# Nanobody edits against a bacterial UPF0033 domain-containing protein

The site on this bacterial UPF0033 domain-containing protein posed a mixed chemical problem. Its strands, loops and helix set nonpolar side chains close to acidic and basic ones, so a binder had to cover greasy surface while compensating polar groups for the water they lost.

Target sequence: MAEIEIQATAVLDARGLLCPMPIVKIAKAMKGLEPGDVLRVLATDRGSIADVPAWAGSTGNVLLDWHQEGDALVFLLRKGGEG

Starting nanobody (VHH): DVQLVESGGGLVQPGGSLRLSCAASGFVASLDVEGWFRQAPGKEREFIGAIFLRGGDIYYAVSEKGRFTISRDNSKNTLYLQMNSLRPEDTAVYYCAANEDNLIPSGARAWDYWGQGTLVTVSS

This is the structural model for those sequences.
């Protein structure tokens, strides 16, 4: 647990939000990050399992990992710097 | 408008303890996150930890080794930082910060509201 938190540059709590709101919040949070930064996202909407990887791919960001902690889905996303 | 006011800084010996307070006032209903940073001389502001106000979950910087504890008194809109086993390296200006987006960024630039800081000096 501590090593995962060691890698995150920011933590976004999107639990309780339904599609598309977790993606909207992720996109907003990413605007405040620098390329290479890691965003840890907490979510509960099961649609996020498909939506987050698709969003990352379409926007040039990288899904590093996802897993479930209790009732929460945890995504680790790295902001891409393609340009 | 939201105002954050830190207090409780001062001179303390190594191994000592100090509790900082951050009183929030103004339109505080919009806040989702409050946290602590510090800035040692010649360094960038360093994230210490923060709390999600709705759920009460607390996240600490990776470098924090359990000497610092964040808590909040919701009835007073006051965030606390309990610092134990203080070392000279903890000497810094300590800042309270807040956000409206359920986001805890570790970088200072992403925080919306800041206090003016309170100085903590740890010296023998």
């Amino acid at each position: 647990m501590a090593e995962i938190e060691i890698q995150a540059t920011a933590v976004l709590d999107a639990r309780g939000l339904l599609c598309p709101m977790p993606i909207v919040k992720i996109a907003k949070a990413m605007k405040g990050l620098e390329p290479g930064d890691v965003l840890r996202v907490l979510a509960t909407d099961r649609g996020s399992i498909a939506d987050v990887p698709a969003w990352a791919g379409s926007t040039g960001n990288v899904l590093l990992d996802w897993h479930q902690e209790g009732d929460a889905l945890v995504f680790l996303l790295r902001k891409g710097g393609e340009g | 408008d939201v105002q954050l006011v830190e207090s409780g800084g001062g001179l303390v010996q190594p191994g000592g303890s100090l509790r900082l307070s951050c009183a929030a006032s103004g339109f505080v209903a919009s806040l989702d996150v409050e946290g602590w940073f510090r800035q040692a001389p010649g360094k960038e502001r360093e994230f210490i930890g923060a709390i999600f106000l709705r759920g009460g979950d607390i996240y600490y910087a990776v470098s924090e080794k359990g000497r610092f504890t964040i808590s909040r008194d919701n009835s007073k809109n006051t965030l606390y930082l309990q610092m134990n086993s203080l070392r000279p390296e903890d000497t810094a200006v300590y800042y309270c910060a807040a956000n409206e987006d359920n986001l805890i960024p570790s970088g200072a630039r992403a925080w919306d509201y800041w206090g003016q800081g309170t100085l903590v000096t740890v010296s023998s």

Residues were numbered sequentially along each chain, not by an antibody scheme. All structures and outcomes were model predictions, and none was tested experimentally.

## 1. L103I

Leu103, in the binder's CDR3, rested against target Leu12 and Ala29. With isoleucine there, predicted affinity was about the same. Ile103 kept both contacts and added target Ala10, suggesting room for either branching pattern. The starting design was retained.

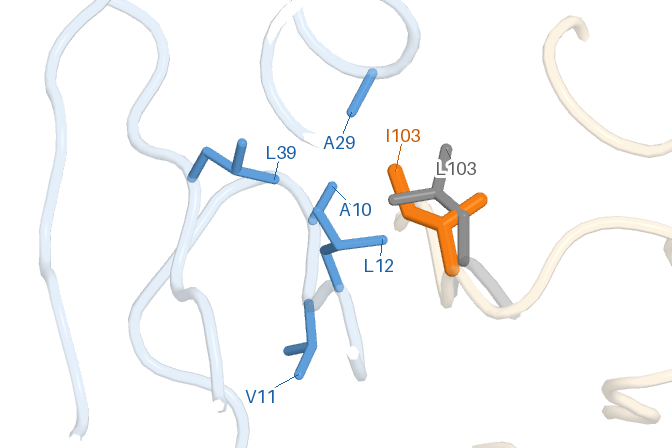
L103I, with the old side chain gray, the new one orange, and target Ala10, Val11, Leu12, Ala29 and Leu39 blue. Dashes in these pictures mark polar contacts in a single prediction; the text goes by what most predictions agree on, which may be fewer bonds.

## 2. D101N

CDR3 Asp101 formed a salt bridge with Lys28 on the target's helix. The asparagine mutant was predicted to bind worse and could not be placed reliably. Since the two side chains are similar in size, the lost charge was the likely cause.

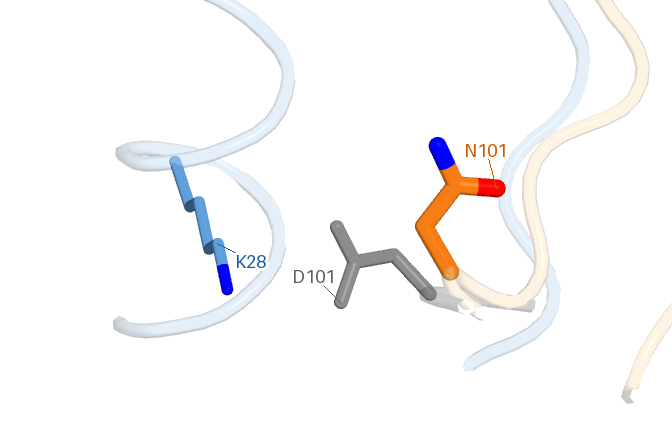
D101N beside target Lys28.

## 3. L103G

This edit removed the binder side chain that met target Leu12 and Ala29. Predicted affinity was lower, with no dependable binding geometry. Glycine probably left this nonpolar patch uncovered and may have loosened CDR3.

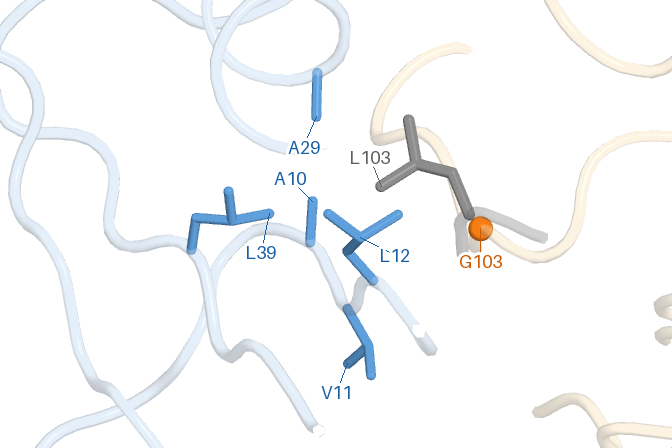
L103G near target Ala10, Leu12 and Ala29.

## 4. F52S

CDR2 Phe52 lay against target Val11 and Asp13. Serine brought a predicted loss, and the mutant's placement was uncertain. A small polar group presumably could not cover the strand as the ring had.

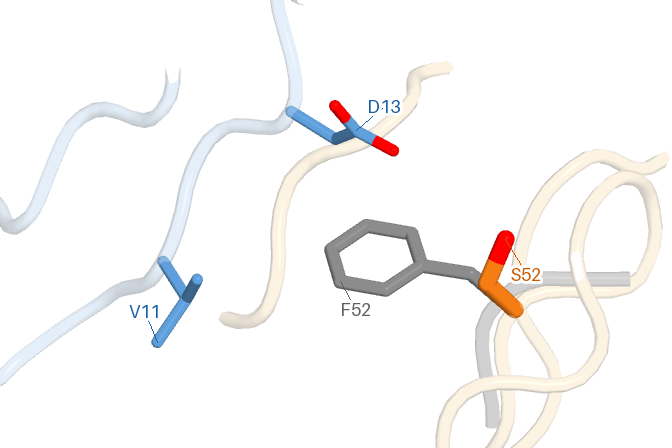
F52S, overlaid on the earlier design's pose, with target Val11 and Asp13.

## 5. F52K/L103I/P105Q

Binder Phe52 contacted target Val11 and Asp13, Leu103 met target Leu12 and Ala29, and CDR3 Pro105 grazed target Thr9 and Ala10. The mutant was predicted to bind worse and gave no trustworthy complex. Isoleucine alone had been tolerated, so suspicion fell on the lysine or the lost proline.

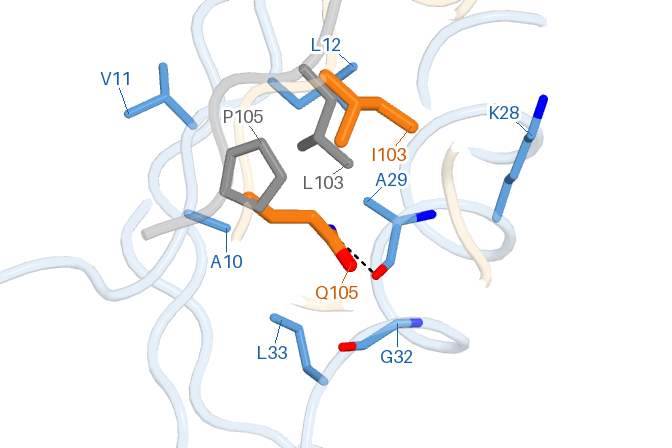
L103I and P105Q near target Ala10, Leu12, Ala29 and Leu33.

## 6. D57P/Y59L/L103M

In CDR2, Asp57 paired with target Arg15 and Tyr59 covered target Val11, while CDR3 Leu103 met target Leu12 and Ala29. Together the edits lowered predicted affinity, leaving the geometry unresolved. Losing a salt bridge and an aromatic ring was a plausible cost, but no edit was isolated.

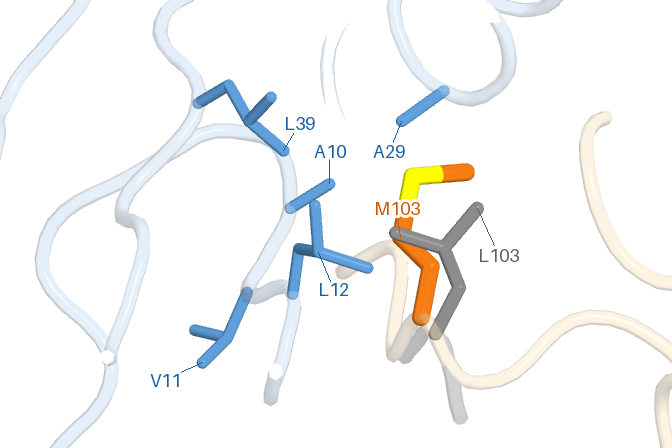
L103M near target Ala10, Leu12 and Ala29.

## 7. I104T

CDR3 Ile104 shared a backbone hydrogen bond with target Val11. Threonine gave a predicted loss and no reliable placement. It offers the same backbone groups, so that bond did not explain the result; isoleucine may have supported the loop's shape.

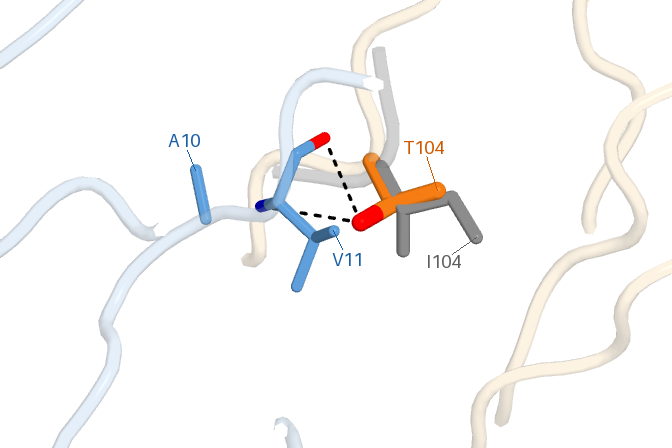
I104T beside target Ala10 and Val11.

## 8. F52I

Isoleucine replaced the binder's ring over target Val11 and Asp13. This mutant was predicted to bind worse, and its orientation was unclear. Hydrophobicity alone seemed insufficient, pointing to a need for phenylalanine's size or flat face.

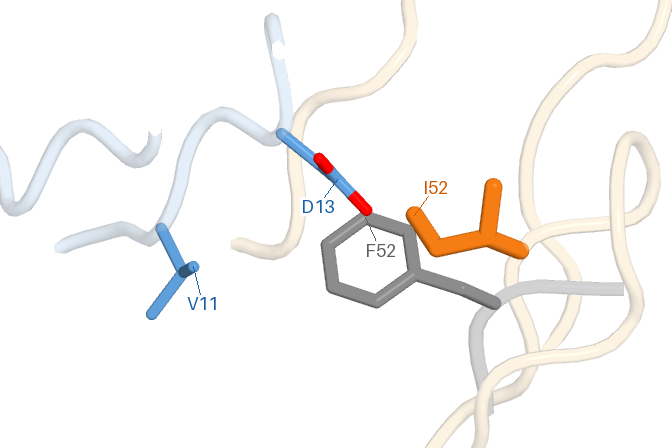
F52I beside target Val11 and Asp13.

## 9. G55Y

CDR2 Gly55 had no lasting contact with the target. Tyrosine produced a large predicted gain, and this mutant became the best design so far. Tyr55 lay against target Arg15, probably helping because an aromatic ring suits arginine's flat, charged group and aliphatic stem.

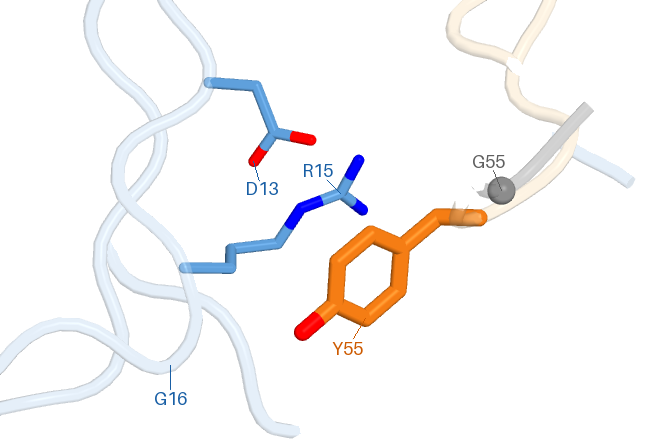
G55Y near target Asp13, Arg15 and Gly16.

## 10. L103I

With Tyr55 in place, binder Leu103 still touched target Leu12 and Ala29. Isoleucine left predicted affinity essentially unchanged and was not kept. It again reached target Ala10, a contact that apparently added little.

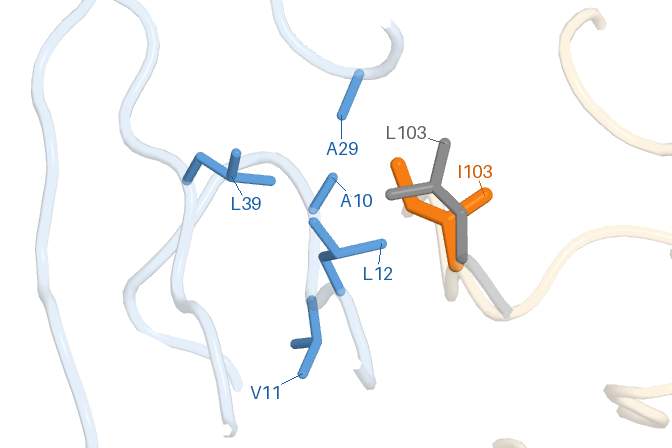
L103I among target Ala10, Leu12, Ala29 and Leu39.

## 11. F52M/Y59L/S106R

Binder Phe52 covered target Val11 and Asp13, Tyr59 also met that valine, and CDR3 Ser106 hydrogen-bonded to the backbone of target Thr9. The combination was predicted to bind far worse. Met52 kept only Asp13, Leu59 still touched Val11, and Arg106 lay along Thr9, retaining the bond between backbones. Binder Tyr55 gained a bond to target Arg15's backbone. Removing both rings from around Val11 may have outweighed the additions.

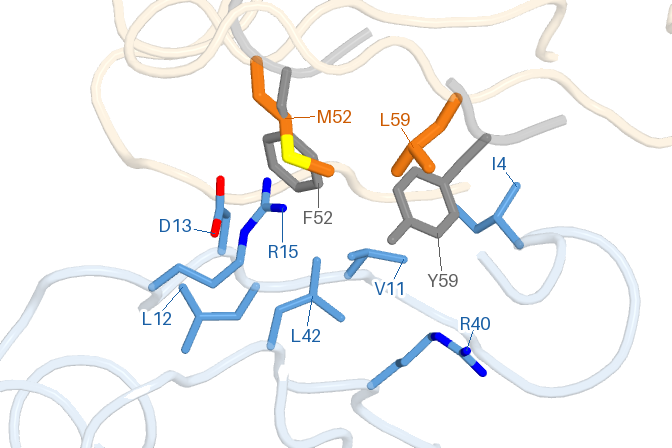
F52M and Y59L near target Ile4, Val11, Asp13 and Arg15.

## 12. R54S/I58V/L103I

CDR2 Arg54 and Ile58 lacked persistent target contacts, while binder Leu103 met target Leu12 and Ala29. Predicted affinity stayed level, and the edits were dropped. Ser54 brushed target Asp13, Val58 made backbone bonds with target Ala2 and Ile4, and binder Tyr60 bonded to target Glu3. Ile103 traded target Ala29 for Ala10. These extra contacts brought no evident advantage.

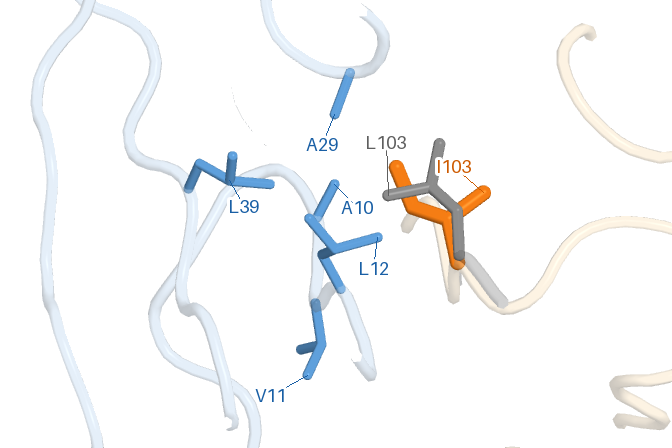
L103I with target Ala10, Val11, Leu12 and Ala29.

## 13. I58T

Binder Ile58 had no regular partner on the target. The threonine mutant was predicted to bind about as well and was not kept. Thr58 found no partner either, although binder Tyr55 now touched target Asp13. This side chain seemed to matter little.

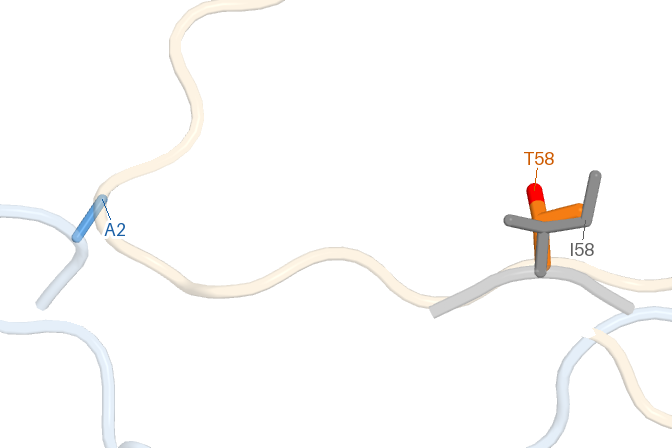
I58T with target Ala2.

## 14. Y59F

This edit removed the hydroxyl from binder Tyr59, which sat against target Val11. Predicted affinity was lower. Phe59 kept that contact and binder Tyr55 reached target Asp13, so the contacts did not explain the hydroxyl's apparent value.

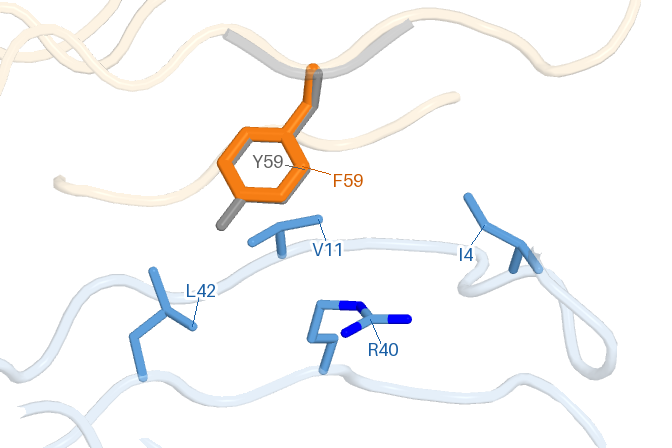
Y59F near target Ile4, Val11, Arg40 and Leu42.

## 15. Y55P

Binder Tyr55 leaned on target Arg15. Replacing it with proline caused a predicted loss. Pro55 still touched the arginine, suggesting that a broad aromatic surface mattered, though proline's constrained backbone could also have hurt.

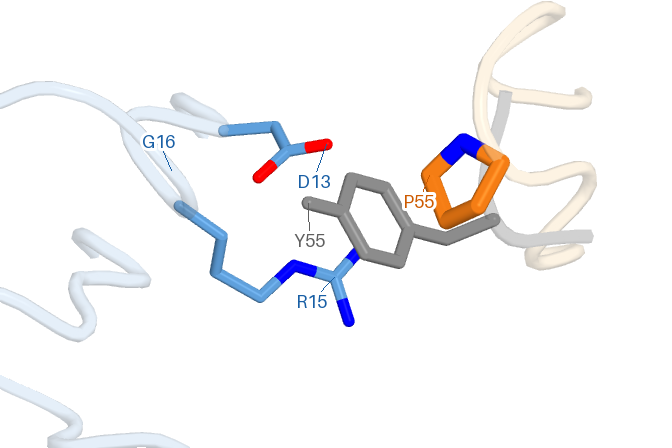
Y55P near target Asp13, Arg15 and Gly16.

## 16. S106R

Binder Ser106 held the backbone of target Thr9 through both its main chain and its hydroxyl. The arginine mutant was predicted to bind better and became the best design so far. Arg106 kept the main-chain bond, lay against Thr9 and hydrogen-bonded to target Gln7. Its longer reach probably helped, which also pointed to the CDR2 edits as the problem in mutant 11.

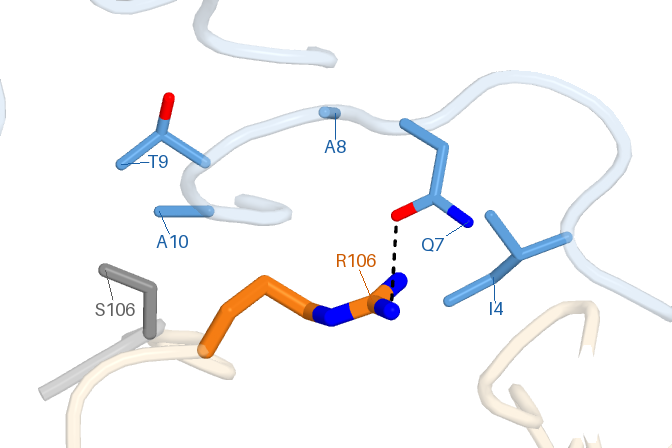
S106R near target Gln7, Ala8 and Thr9.

## 17. G107Y

CDR3 Gly107 made no consistent target contact. Predicted affinity was higher with tyrosine, and the edit was carried forward. Tyr107 settled against target Thr9 and Asp37 and hydrogen-bonded to the latter, so both ring and hydroxyl plausibly contributed. Binder Arg109 gained a salt bridge with target Glu34, while binder Leu103 lost contact with target Ala10.

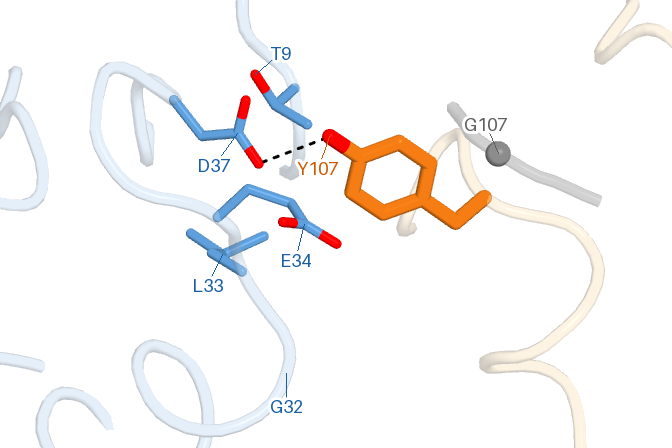
G107Y near target Thr9, Leu33, Glu34 and Asp37.

## 18. R54Y/P105S/R106Q

Binder Arg54 skimmed target Arg15, Pro105 lightly touched target Thr9 and Ala10, and Arg106 lay along that threonine, sharing a backbone bond. The mutant showed a predicted gain and became the best design so far.

Tyr54 had no stable target contact, and Ser105 kept the light ones. Gln106 retained the Thr9 bond, contacted target Ile6 and bonded to target Ala8's backbone. Binder Tyr107 reached target Leu33, and binder Arg109 bonded to target Gly32's backbone. CDR3 may have seated more closely, but no single edit could be credited.

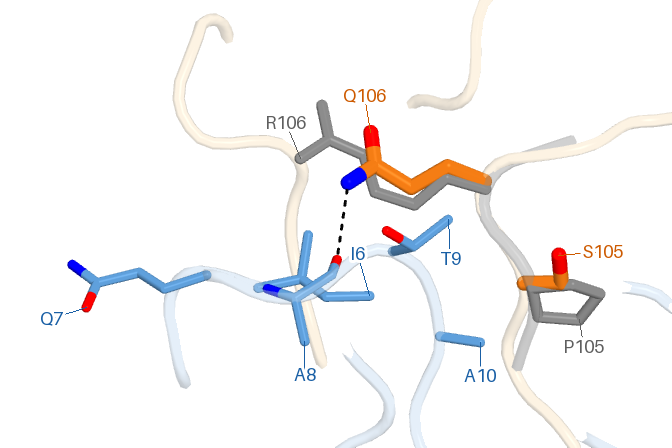
R106Q and P105S near target Ile6, Ala8, Thr9 and Ala10.

## 19. Q106M

Binder Gln106 touched target Ile6 and bonded to the backbones of target Ala8 and Thr9. Methionine made no appreciable difference to predicted affinity, so glutamine stayed. Met106 lay against Thr9 and kept that backbone bond but lost the other contacts, and binder Tyr55 left target Asp13. Glutamine's amide therefore seemed dispensable.

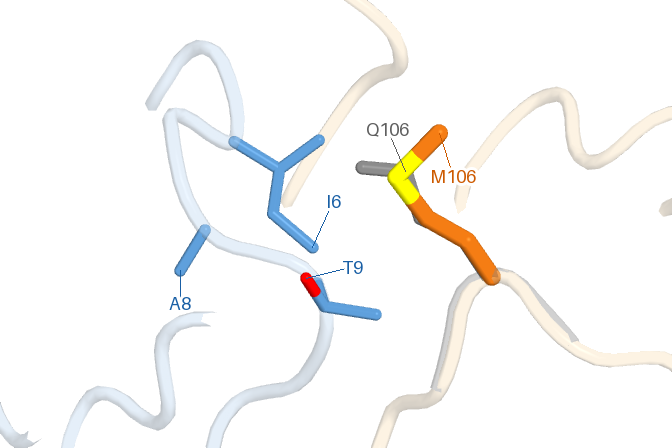
Q106M near target Ile6, Ala8 and Thr9.

## The best design and what the predictions favored

Mutant 18 was the best overall. It carried R54Y/G55Y/P105S/S106Q/G107Y and was predicted to bind far better than the start.

Final sequence: DVQLVESGGGLVQPGGSLRLSCAASGFVASLDVEGWFRQAPGKEREFIGAIFLYYGDIYYAVSEKGRFTISRDNSKNTLYLQMNSLRPEDTAVYYCAANEDNLISQYARAWDYWGQGTLVTVSS

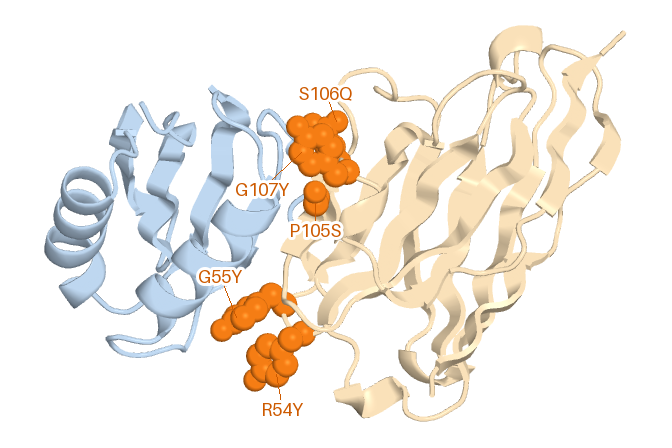
The final complex, with the target pale blue, the binder pale orange and side chains that differ from the start as orange spheres.

The confidently modelled interface rested on backbone pairing: binder Ile58 and Tyr60 along target Ile4 and Ile6, and binder Asn102, Ile104 and Gln106 with target Asp13, Val11 and Thr9.

Around that pairing, the predictions favored aromatic binder residues: Phe52 and Tyr59 over target Val11, Tyr55 against target Arg15, and Tyr107 beside target Asp37. They also favored an acid at 101 facing target Lys28, leucine or isoleucine at 103, isoleucine at 104, and a long side chain at 106, not necessarily charged. Binder Asp57 and Arg109 supplied further salt bridges, though neither was edited alone. The changes to avoid, by these predictions, were removing the rings at 52 or 55, deleting Tyr59's hydroxyl, neutralizing Asp101, stripping the side chain from 103 and putting threonine at 104.